The target is a PPOX class F420-dependent oxidoreductase from Catellatospora.

Target sequence: MPTVADLEFGNYLLVTTFRKDGRAVPTPVWAVRDGADIYVWTVTDSGKVKRLRRSSKVTISDCDVRGKVTGPTIPARARLLGPDETAAVRHLLIKKYGLLGRLTLWGSRIRRGLDGTIGVRITDPAA

Starting minibinder sequence: MKNLTPEEDAKISKAIDEAQSEEELKKALKDLGVVLPIKLKKPKTPYPFSLKEMEHSDHVSPEKTDNPNELRGLLYDPFTKKTYILILRKIKQ

Co-folded model of the target and the binder:
Amino acid sequence: MPTVADLEFGNYLLVTTFRKDGRAVPTPVWAVRDGADIYVWTVTDSGKVKRLRRSSKVTISDCDVRGKVTGPTIPARARLLGPDETAAVRHLLIKKYGLLGRLTLWGSRIRRGLDGTIGVRITDPAA
Amino acid sequence: MKNLTPEEDAKISKAIDEAQSEEELKKALKDLGVVLPIKLKKPKTPYPFSLKEMEHSDHVSPEKTDNPNELRGLLYDPFTKKTYILILRKIKQ
Repeated sequence: MPTVADLEFGNYLLVTTFRKDGRAVPTPVWAVRDGADIYVWTVTDSGKVKRLRRSSKVTISDCDVRGKVTGPTIPARARLLGPDETAAVRHLLIKKYGLLGRLTLWGSRIRRGLDGTIGVRITDPAA
Repeated sequence: MKNLTPEEDAKISKAIDEAQSEEELKKALKDLGVVLPIKLKKPKTPYPFSLKEMEHSDHVSPEKTDNPNELRGLLYDPFTKKTYILILRKIKQ
């Protein structure tokens, strides 16, 4: 079973967060690797972000755009980022996706503003 | 896009980054000889881009194209369950 540092993924990560009662909520998200860590960019006003404010515990897997799992599912820790770190995630996405990345980030900025989206840092769980 | 120079990429990037509306984006891209059509993924005719198709989409992945003058991106709207192909295409030869 790979670690977060070793996990291979394409364009999407299926990030599973948990409700208070422990019920799993999987959501496909846009993700990019930077070194040992994976970074996610997502809508601030969303159920997944609300659940992450309560708990950093997640599982992750490679998936297709609709969330069909295409690799191993592993445990991870997810931490919400502040505005400066979120801006760095946008630059990583532009580096990965070029003009398609710019267009997607542009559309989100026009609809939601910069604060309407938030970065997430995904790391291996604590030992 | 094979037929995209670094100079062209920089101009298109600036147009995207600076546009404050859908209409401003379309005008800036058109002035650079670039169009932005979109279609449902099933074999449907492309039509002009609108932010409506991106209302709930927050991710994109590259789609294959044989046309060296274009980029294609897959968009998925999880509320409507519709899948779109966003196209950025140079039209000047």

All structures and binding effects described here were computed, and none was measured.

Round 1 applied E8Q/I16E/H59Y to the starting design and was predicted to be very harmful. The binder's I16, in the first helix, had rested against the target's R102, L103 and W106. Glutamate formed a salt bridge with R102 and hydrogen bonds to W106 and R109, but the nonpolar packing disappeared and the binder sat in a different pose. On the second strand, Y59 kept the histidine's contact with the target's Y12 but lost W30, while position 8 made no lasting contact in either form. Placing a charge in a hydrophobic patch was a plausible cause, although the edits were not separated here.

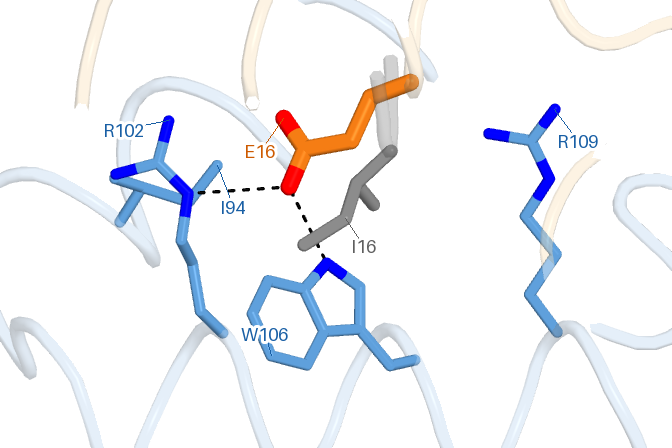
I16E near the target's I94, R102, W106 and R109, with the old binder laid onto the new pose, the old side chain in gray, the new one in orange and target residues in blue. Dashes in these pictures mark polar contacts in a single prediction; the text goes by what most predictions agree on, which may be fewer bonds.

L25F/L51Q/E55F, in round 2, was also predicted to do severe harm. The binder's L25, in the second helix, had packed against the target's W106, and the loop residue L51 against W106 and I110. Nearby, E55 had made backbone hydrogen bonds with the target's R111 and R112. The variant could not be placed reliably, so its contacts were unknown. Changing both leucines around one tryptophan may have spoiled the fit, but the loss of the acid could also have contributed.

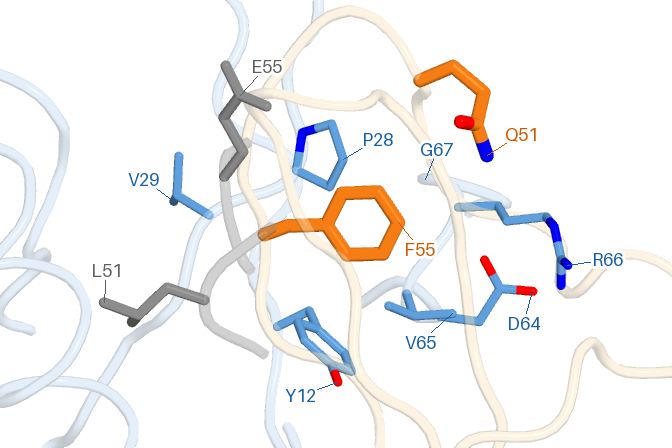
E55F and L51Q laid onto the earlier pose, near the target's Y12, P28, V29, V65 and R66.

Round 3 tested K30N, which was predicted to be harmless but brought no gain. Neither lysine nor asparagine at this second-helix position held a contact with the target. The starting design remained the current lead.

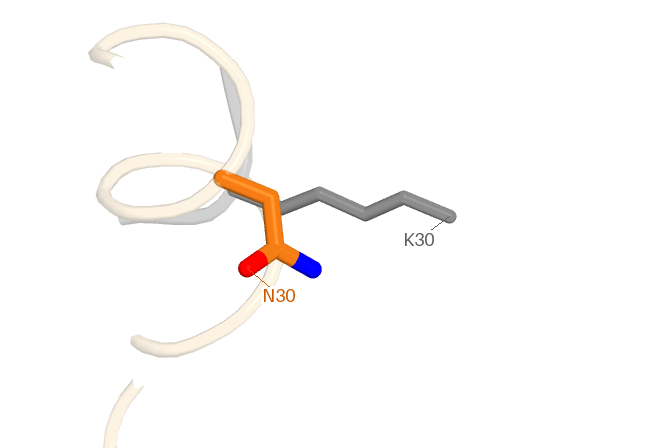
K30N, with no target residue close enough to be drawn.

In round 4, I16Q/S21V/T83R proved highly harmful in the prediction. No dependable pose emerged. The edits removed the binder's I16 from its hydrophobic patch, altered a loop serine that grazed the target's W106 and I110, and replaced a threonine hydrogen-bonded to the target's R66. A polar residue at 16 had now accompanied two large losses, though repulsion between the new arginine and R66 was another possible cause.

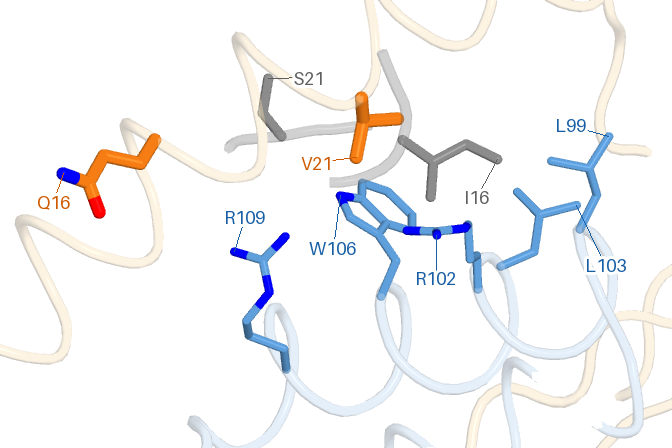
I16Q and S21V laid onto the earlier pose, near the target's L99, R102, L103, W106 and R109.

The single edit T83E, in round 5, was predicted to be helpful. On the binder's fourth strand, the threonine's hydrogen bond to the target's R66 became a salt bridge. Pairing a carboxylate with the positively charged arginine probably explained the gain, which came even though the binder's F49 left the target's W106. This variant became the current lead.

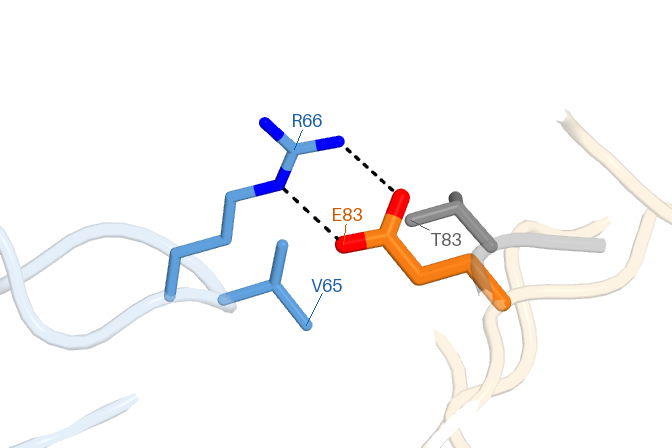
T83E beside the target's V65 and R66.

Round 6 tried H59Y alone, and its predicted effect was neutral. Tyrosine preserved the histidine's packing against the target's Y12 and W30, and also reached V65, with a hydrogen bond to that residue's backbone. Either ring apparently suited this aromatic surface, which made H59Y an unlikely sole cause of the loss in round 1. The extra contacts earned nothing, and H59 stayed.

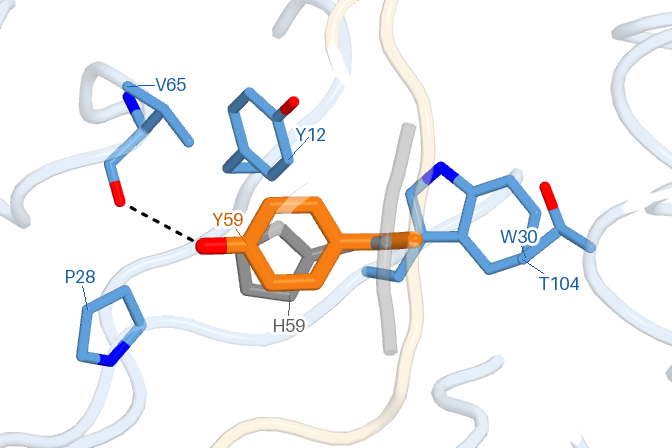
H59Y among the target's Y12, P28, W30, V65 and T104.

L25V followed in round 7 and was predicted to be severely harmful. The binder's leucine had lain against the target's W106, and with valine no convincing complex was found. A shorter, beta-branched side chain may have failed to reach the indole ring or unsettled the binder's helix. Together with the phenylalanine of round 2, this suggested that shape mattered here as well as hydrophobicity.

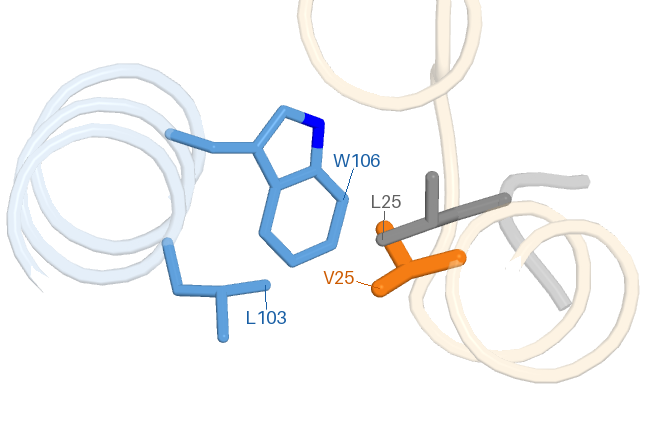
L25V near the target's L103 and W106.

For round 8, D9Y/Q20K/L74I was predicted to be harmless, with no real benefit. In the first helix, tyrosine lay against the target's L99 as aspartate had, and in the following loop, lysine brushed the target's I110 as glutamine had. On the third strand, I74 lost the leucine's contact with the target's V65, and the binder's S61 also left the target's N11. Those contacts seemed dispensable, unless small effects had cancelled. The current lead was retained.

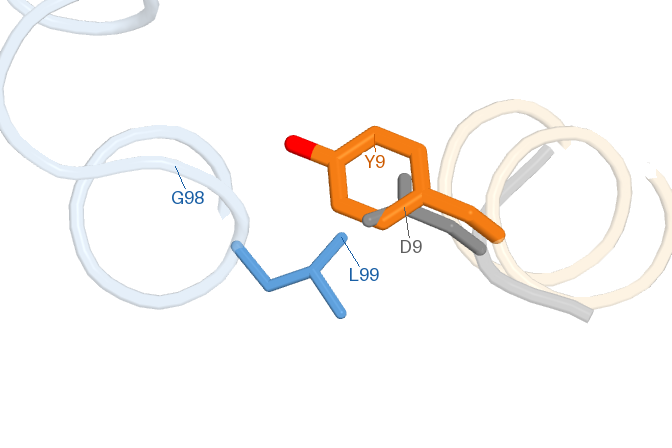
D9Y beside the target's G98 and L99.

Round 9 introduced Y76H, a neutral edit by prediction. In the current lead, this third-strand tyrosine only skimmed the target's V65, and histidine did likewise. The binder's P48 and F49 picked up contacts with the target's G67 and P26, respectively, without improving the design, and the edit was not kept.

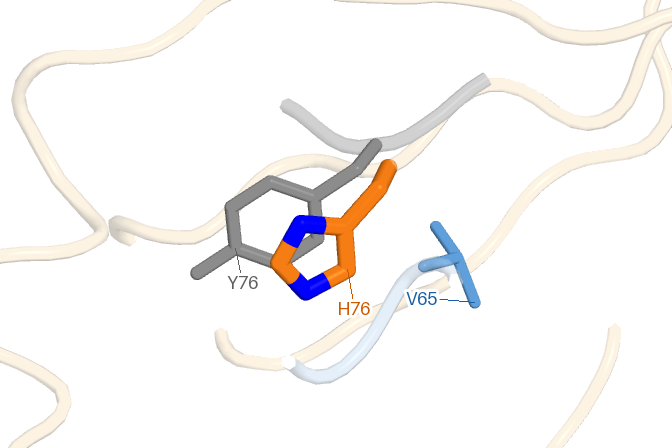
Y76H beside the target's V65.

L88A, in round 10, was predicted to cause great harm. From the fourth strand, the binder's leucine had packed against the target's L99 and L103, whereas alanine held no contact. The binder's S61, P62 and L74 also lost their packing on the target's N11, Y97 and V65, respectively. Removing the leucine's bulk probably left a gap in the hydrophobic interface and loosened the rest of the sheet's fit.

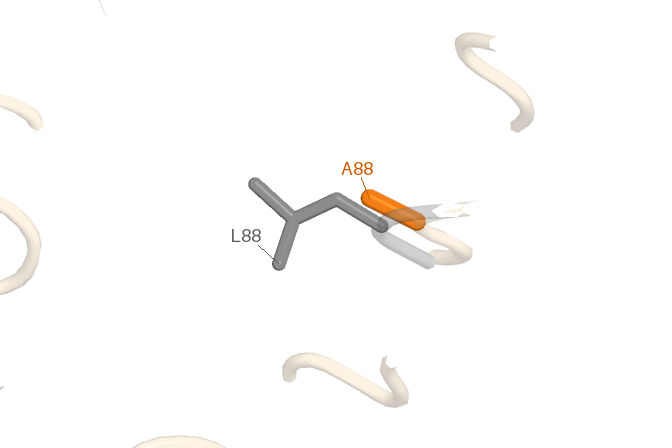
L88A, with the old binder laid onto the new pose and no target residue close enough to be drawn.

Round 11 combined Y47F/P62F/L86T, and the predicted result was strongly harmful. The binder's Y47, in a loop, had touched the target's R66, while the strand residues P62 and L86 had packed against the target's Y97 and L103, respectively. The variant had no trustworthy pose. Phenylalanine may have crowded the space occupied by proline, or threonine may have covered L103 poorly, but no edit could be singled out.

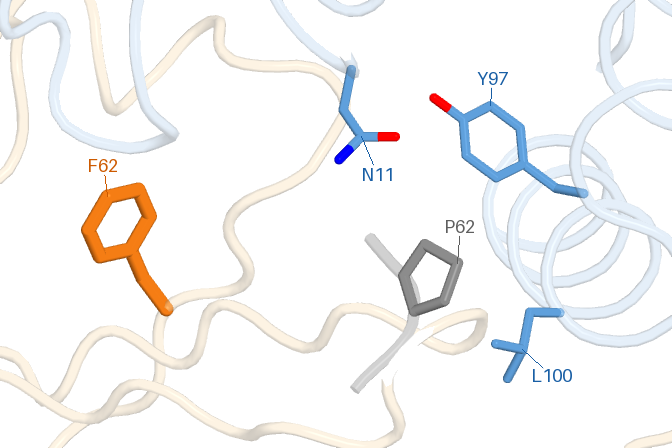
P62F laid onto the earlier pose, near the target's N11, Y97 and L100.

With P43T/E53D/V60G/P62L, round 12 was likewise predicted to be very harmful. The binder's loop residues P43 and E53 had made little or no contact. Its V60, however, had packed against the target's W30 and L100 and formed a backbone hydrogen bond with W30, close to where P62 met Y97. No reliable placement was obtained. Glycine removes a packing side chain and favors strands less than valine does, so disruption of the second strand was a reasonable, unproven explanation.

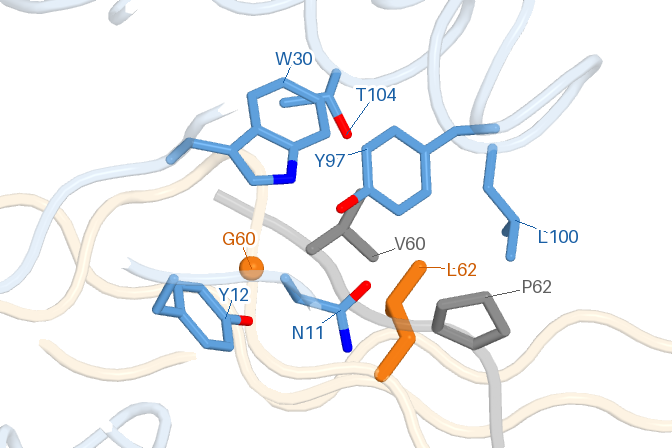
V60G and P62L laid onto the earlier pose, near the target's N11, Y12, W30, Y97, L100 and T104.

Round 13 made F49V/E55N/E83K/L86F, which was predicted to be harmful, though less drastically. Lysine at binder position 83 replaced the salt bridge to the target's R66 with a close approach of like charges. In this comparison, the binder's E55 had hydrogen-bonded to the backbone of the target's G47 and K48 and paired with R51, whereas N55 merely grazed R112. The binder's F86 added the target's L100 to its contact with L103, position 49 stayed clear of the target, and contacts along the second strand were rearranged. Losing two acids that faced basic residues was a likely contributor.

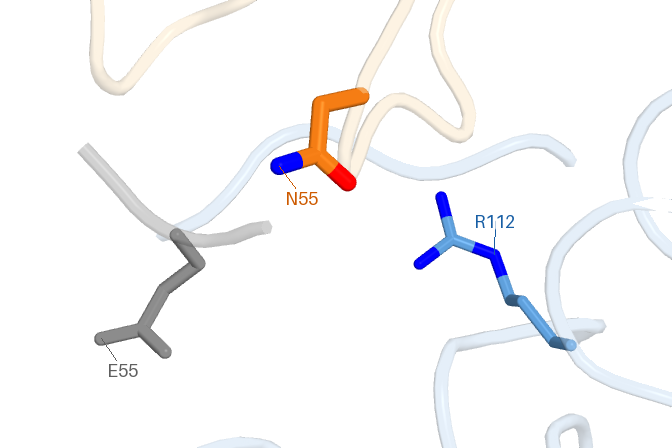
E55N near the target's R112, with the old binder laid onto the new pose.

Great harm was predicted for L36I/P43Y/E83D/L88Y in round 14. The binder's L36, on the first strand, had joined L88 in covering the target's L103, while P43 had no stable partner. The variant could not be positioned with confidence. Tyrosine may have been too large for the space at 88, where alanine had seemed too small. Aspartate kept the charge at 83 but might have fallen short of the target's R66.

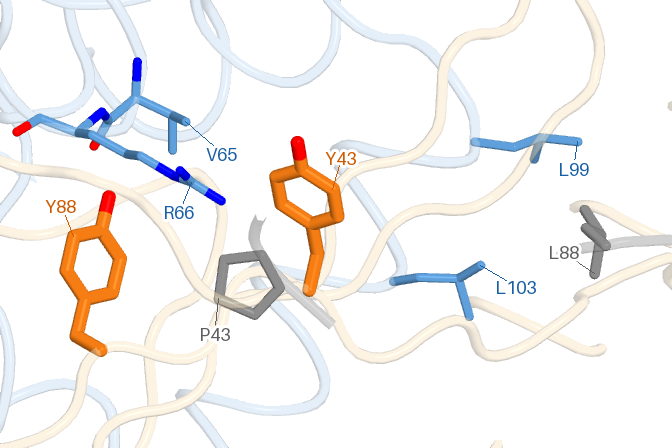
L88Y and P43Y laid onto the earlier pose, near the target's V65, R66, L99 and L103.

Q20E, in round 15, was predicted to be harmless and was not adopted. Glutamate had the same glancing contact with the target's I110 as glutamine. Since lysine had also been tolerated in round 8, charge seemed to matter little at this loop position.

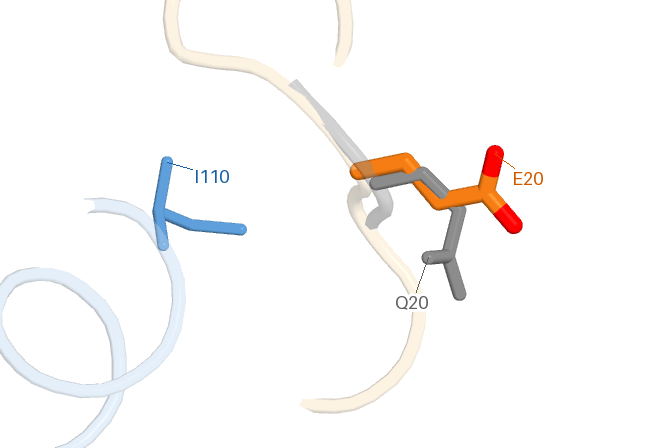
Q20E near the target's I110.

Round 16 brought together D9Y/Q20K/K30N/P37Y, a combination predicted to be helpful. The binder's Y9 still packed against the target's L99, K20 still brushed I110, and positions 30 and 37 had no persistent contact before or after. Elsewhere, the binder's E55 gained a backbone hydrogen bond with the target's R111 and E83 packed more closely on R66, while D58 left the target's W41. These contacts did not clearly explain the gain. Only P37Y, on the first strand, was new, but it was not tested alone. All four edits passed into the current lead.

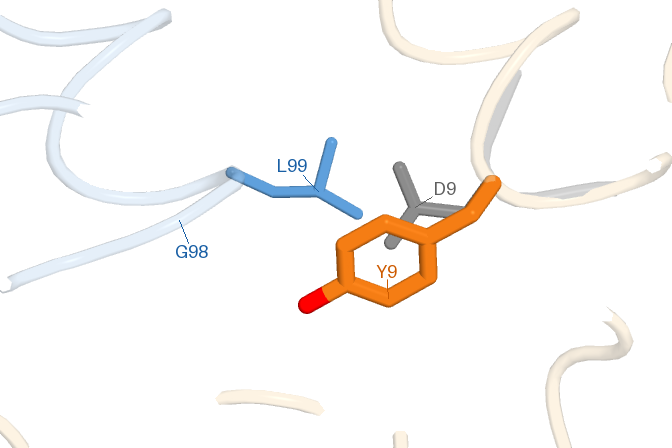
D9Y next to the target's G98 and L99.

In round 17, the prediction found K52S/E55D/L74I helpful too. The binder's E55 had made backbone hydrogen bonds with the target's R111 and R112. Aspartate instead bonded to the backbone of the target's G47 and K48 and formed a salt bridge with K48, a region that glutamate had also reached in the round 13 comparison. Position 52 remained out of contact, and I74 again gave up the target's V65. The binder's L51 moved from the target's W106 to R66, and M54 settled on P28 and R66, while V60 lost its backbone bond to W30 and S61 left N11. The shorter acid may have favored this arrangement of the loop, but the credit belonged to the set, which became the current lead.

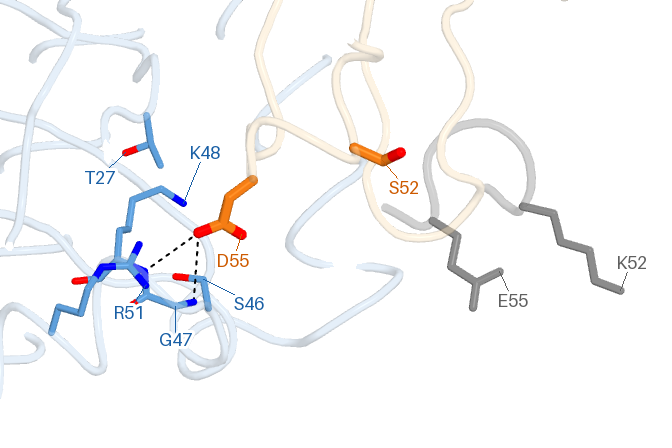
E55D and K52S near the target's T27, S46, G47, K48 and R51, with the old binder laid onto the new pose.

G73W, in round 18, was predicted to be markedly harmful. The binder's third-strand glycine had scarcely reached the target's L100. Tryptophan packed against L100 and L103, but the pose shifted. The binder's I16, L51 and M54 lost contacts with the target's W106, R66 and P28, respectively, and new contacts at D55, H59 and V60 did not compensate. The large ring probably wedged apart surfaces that glycine had allowed to approach, and the edit was discarded.

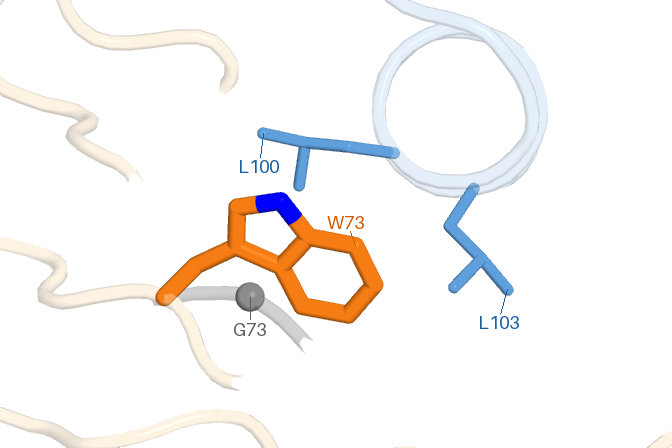
G73W against the target's L100 and L103.

The best design overall came from round 17 and carried D9Y/Q20K/K30N/P37Y/K52S/E55D/L74I/T83E. It was predicted to be a large improvement on the start, with a confidently modelled interface.

Final minibinder sequence: MKNLTPEEYAKISKAIDEAKSEEELKKALNDLGVVLYIKLKKPKTPYPFSLSEMDHSDHVSPEKTDNPNELRGILYDPFTKKEYILILRKIKQ

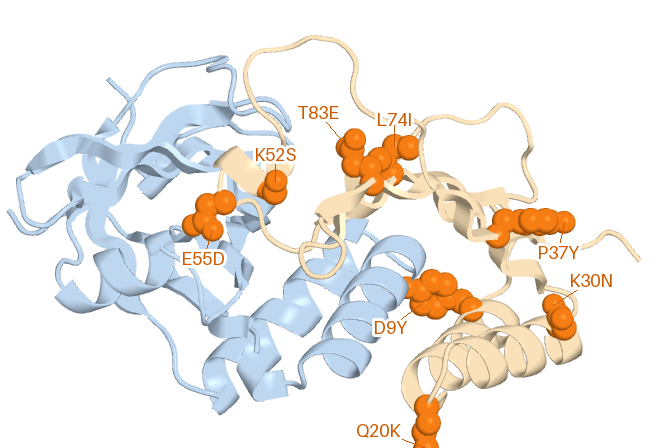
The whole final complex, with the target in pale blue, the binder in pale orange and the side chains that differ from the start as orange spheres.

The predictions favored a closely fitted nonpolar surface over the target's L99, L100, L103 and W106. The binder's L25 and L88 had the most direct support, since shortening either alone was very costly, and I16 and L36 belonged to the same patch. On the second strand, a ring at 59 followed by V60 and P62 suited the target's Y12, W30 and Y97, although the evidence for the latter two positions came from grouped edits.

Around this core, the predictions favored acids facing the target's basic residues. The clearest case was the binder's E83 opposite R66. The final model also paired the binder's D17 with the target's R102, D55 with K48, D58 with R112, and D77 with R111 and R112. Binder positions 20, 30 and 76 tolerated the changes tried. The predictions argued against bulk at 73 and smaller side chains at 25 or 88 and, less directly, against polar residues at 16, larger rings at 25 or 88, replacement of V60 or P62, and a positive charge at 83.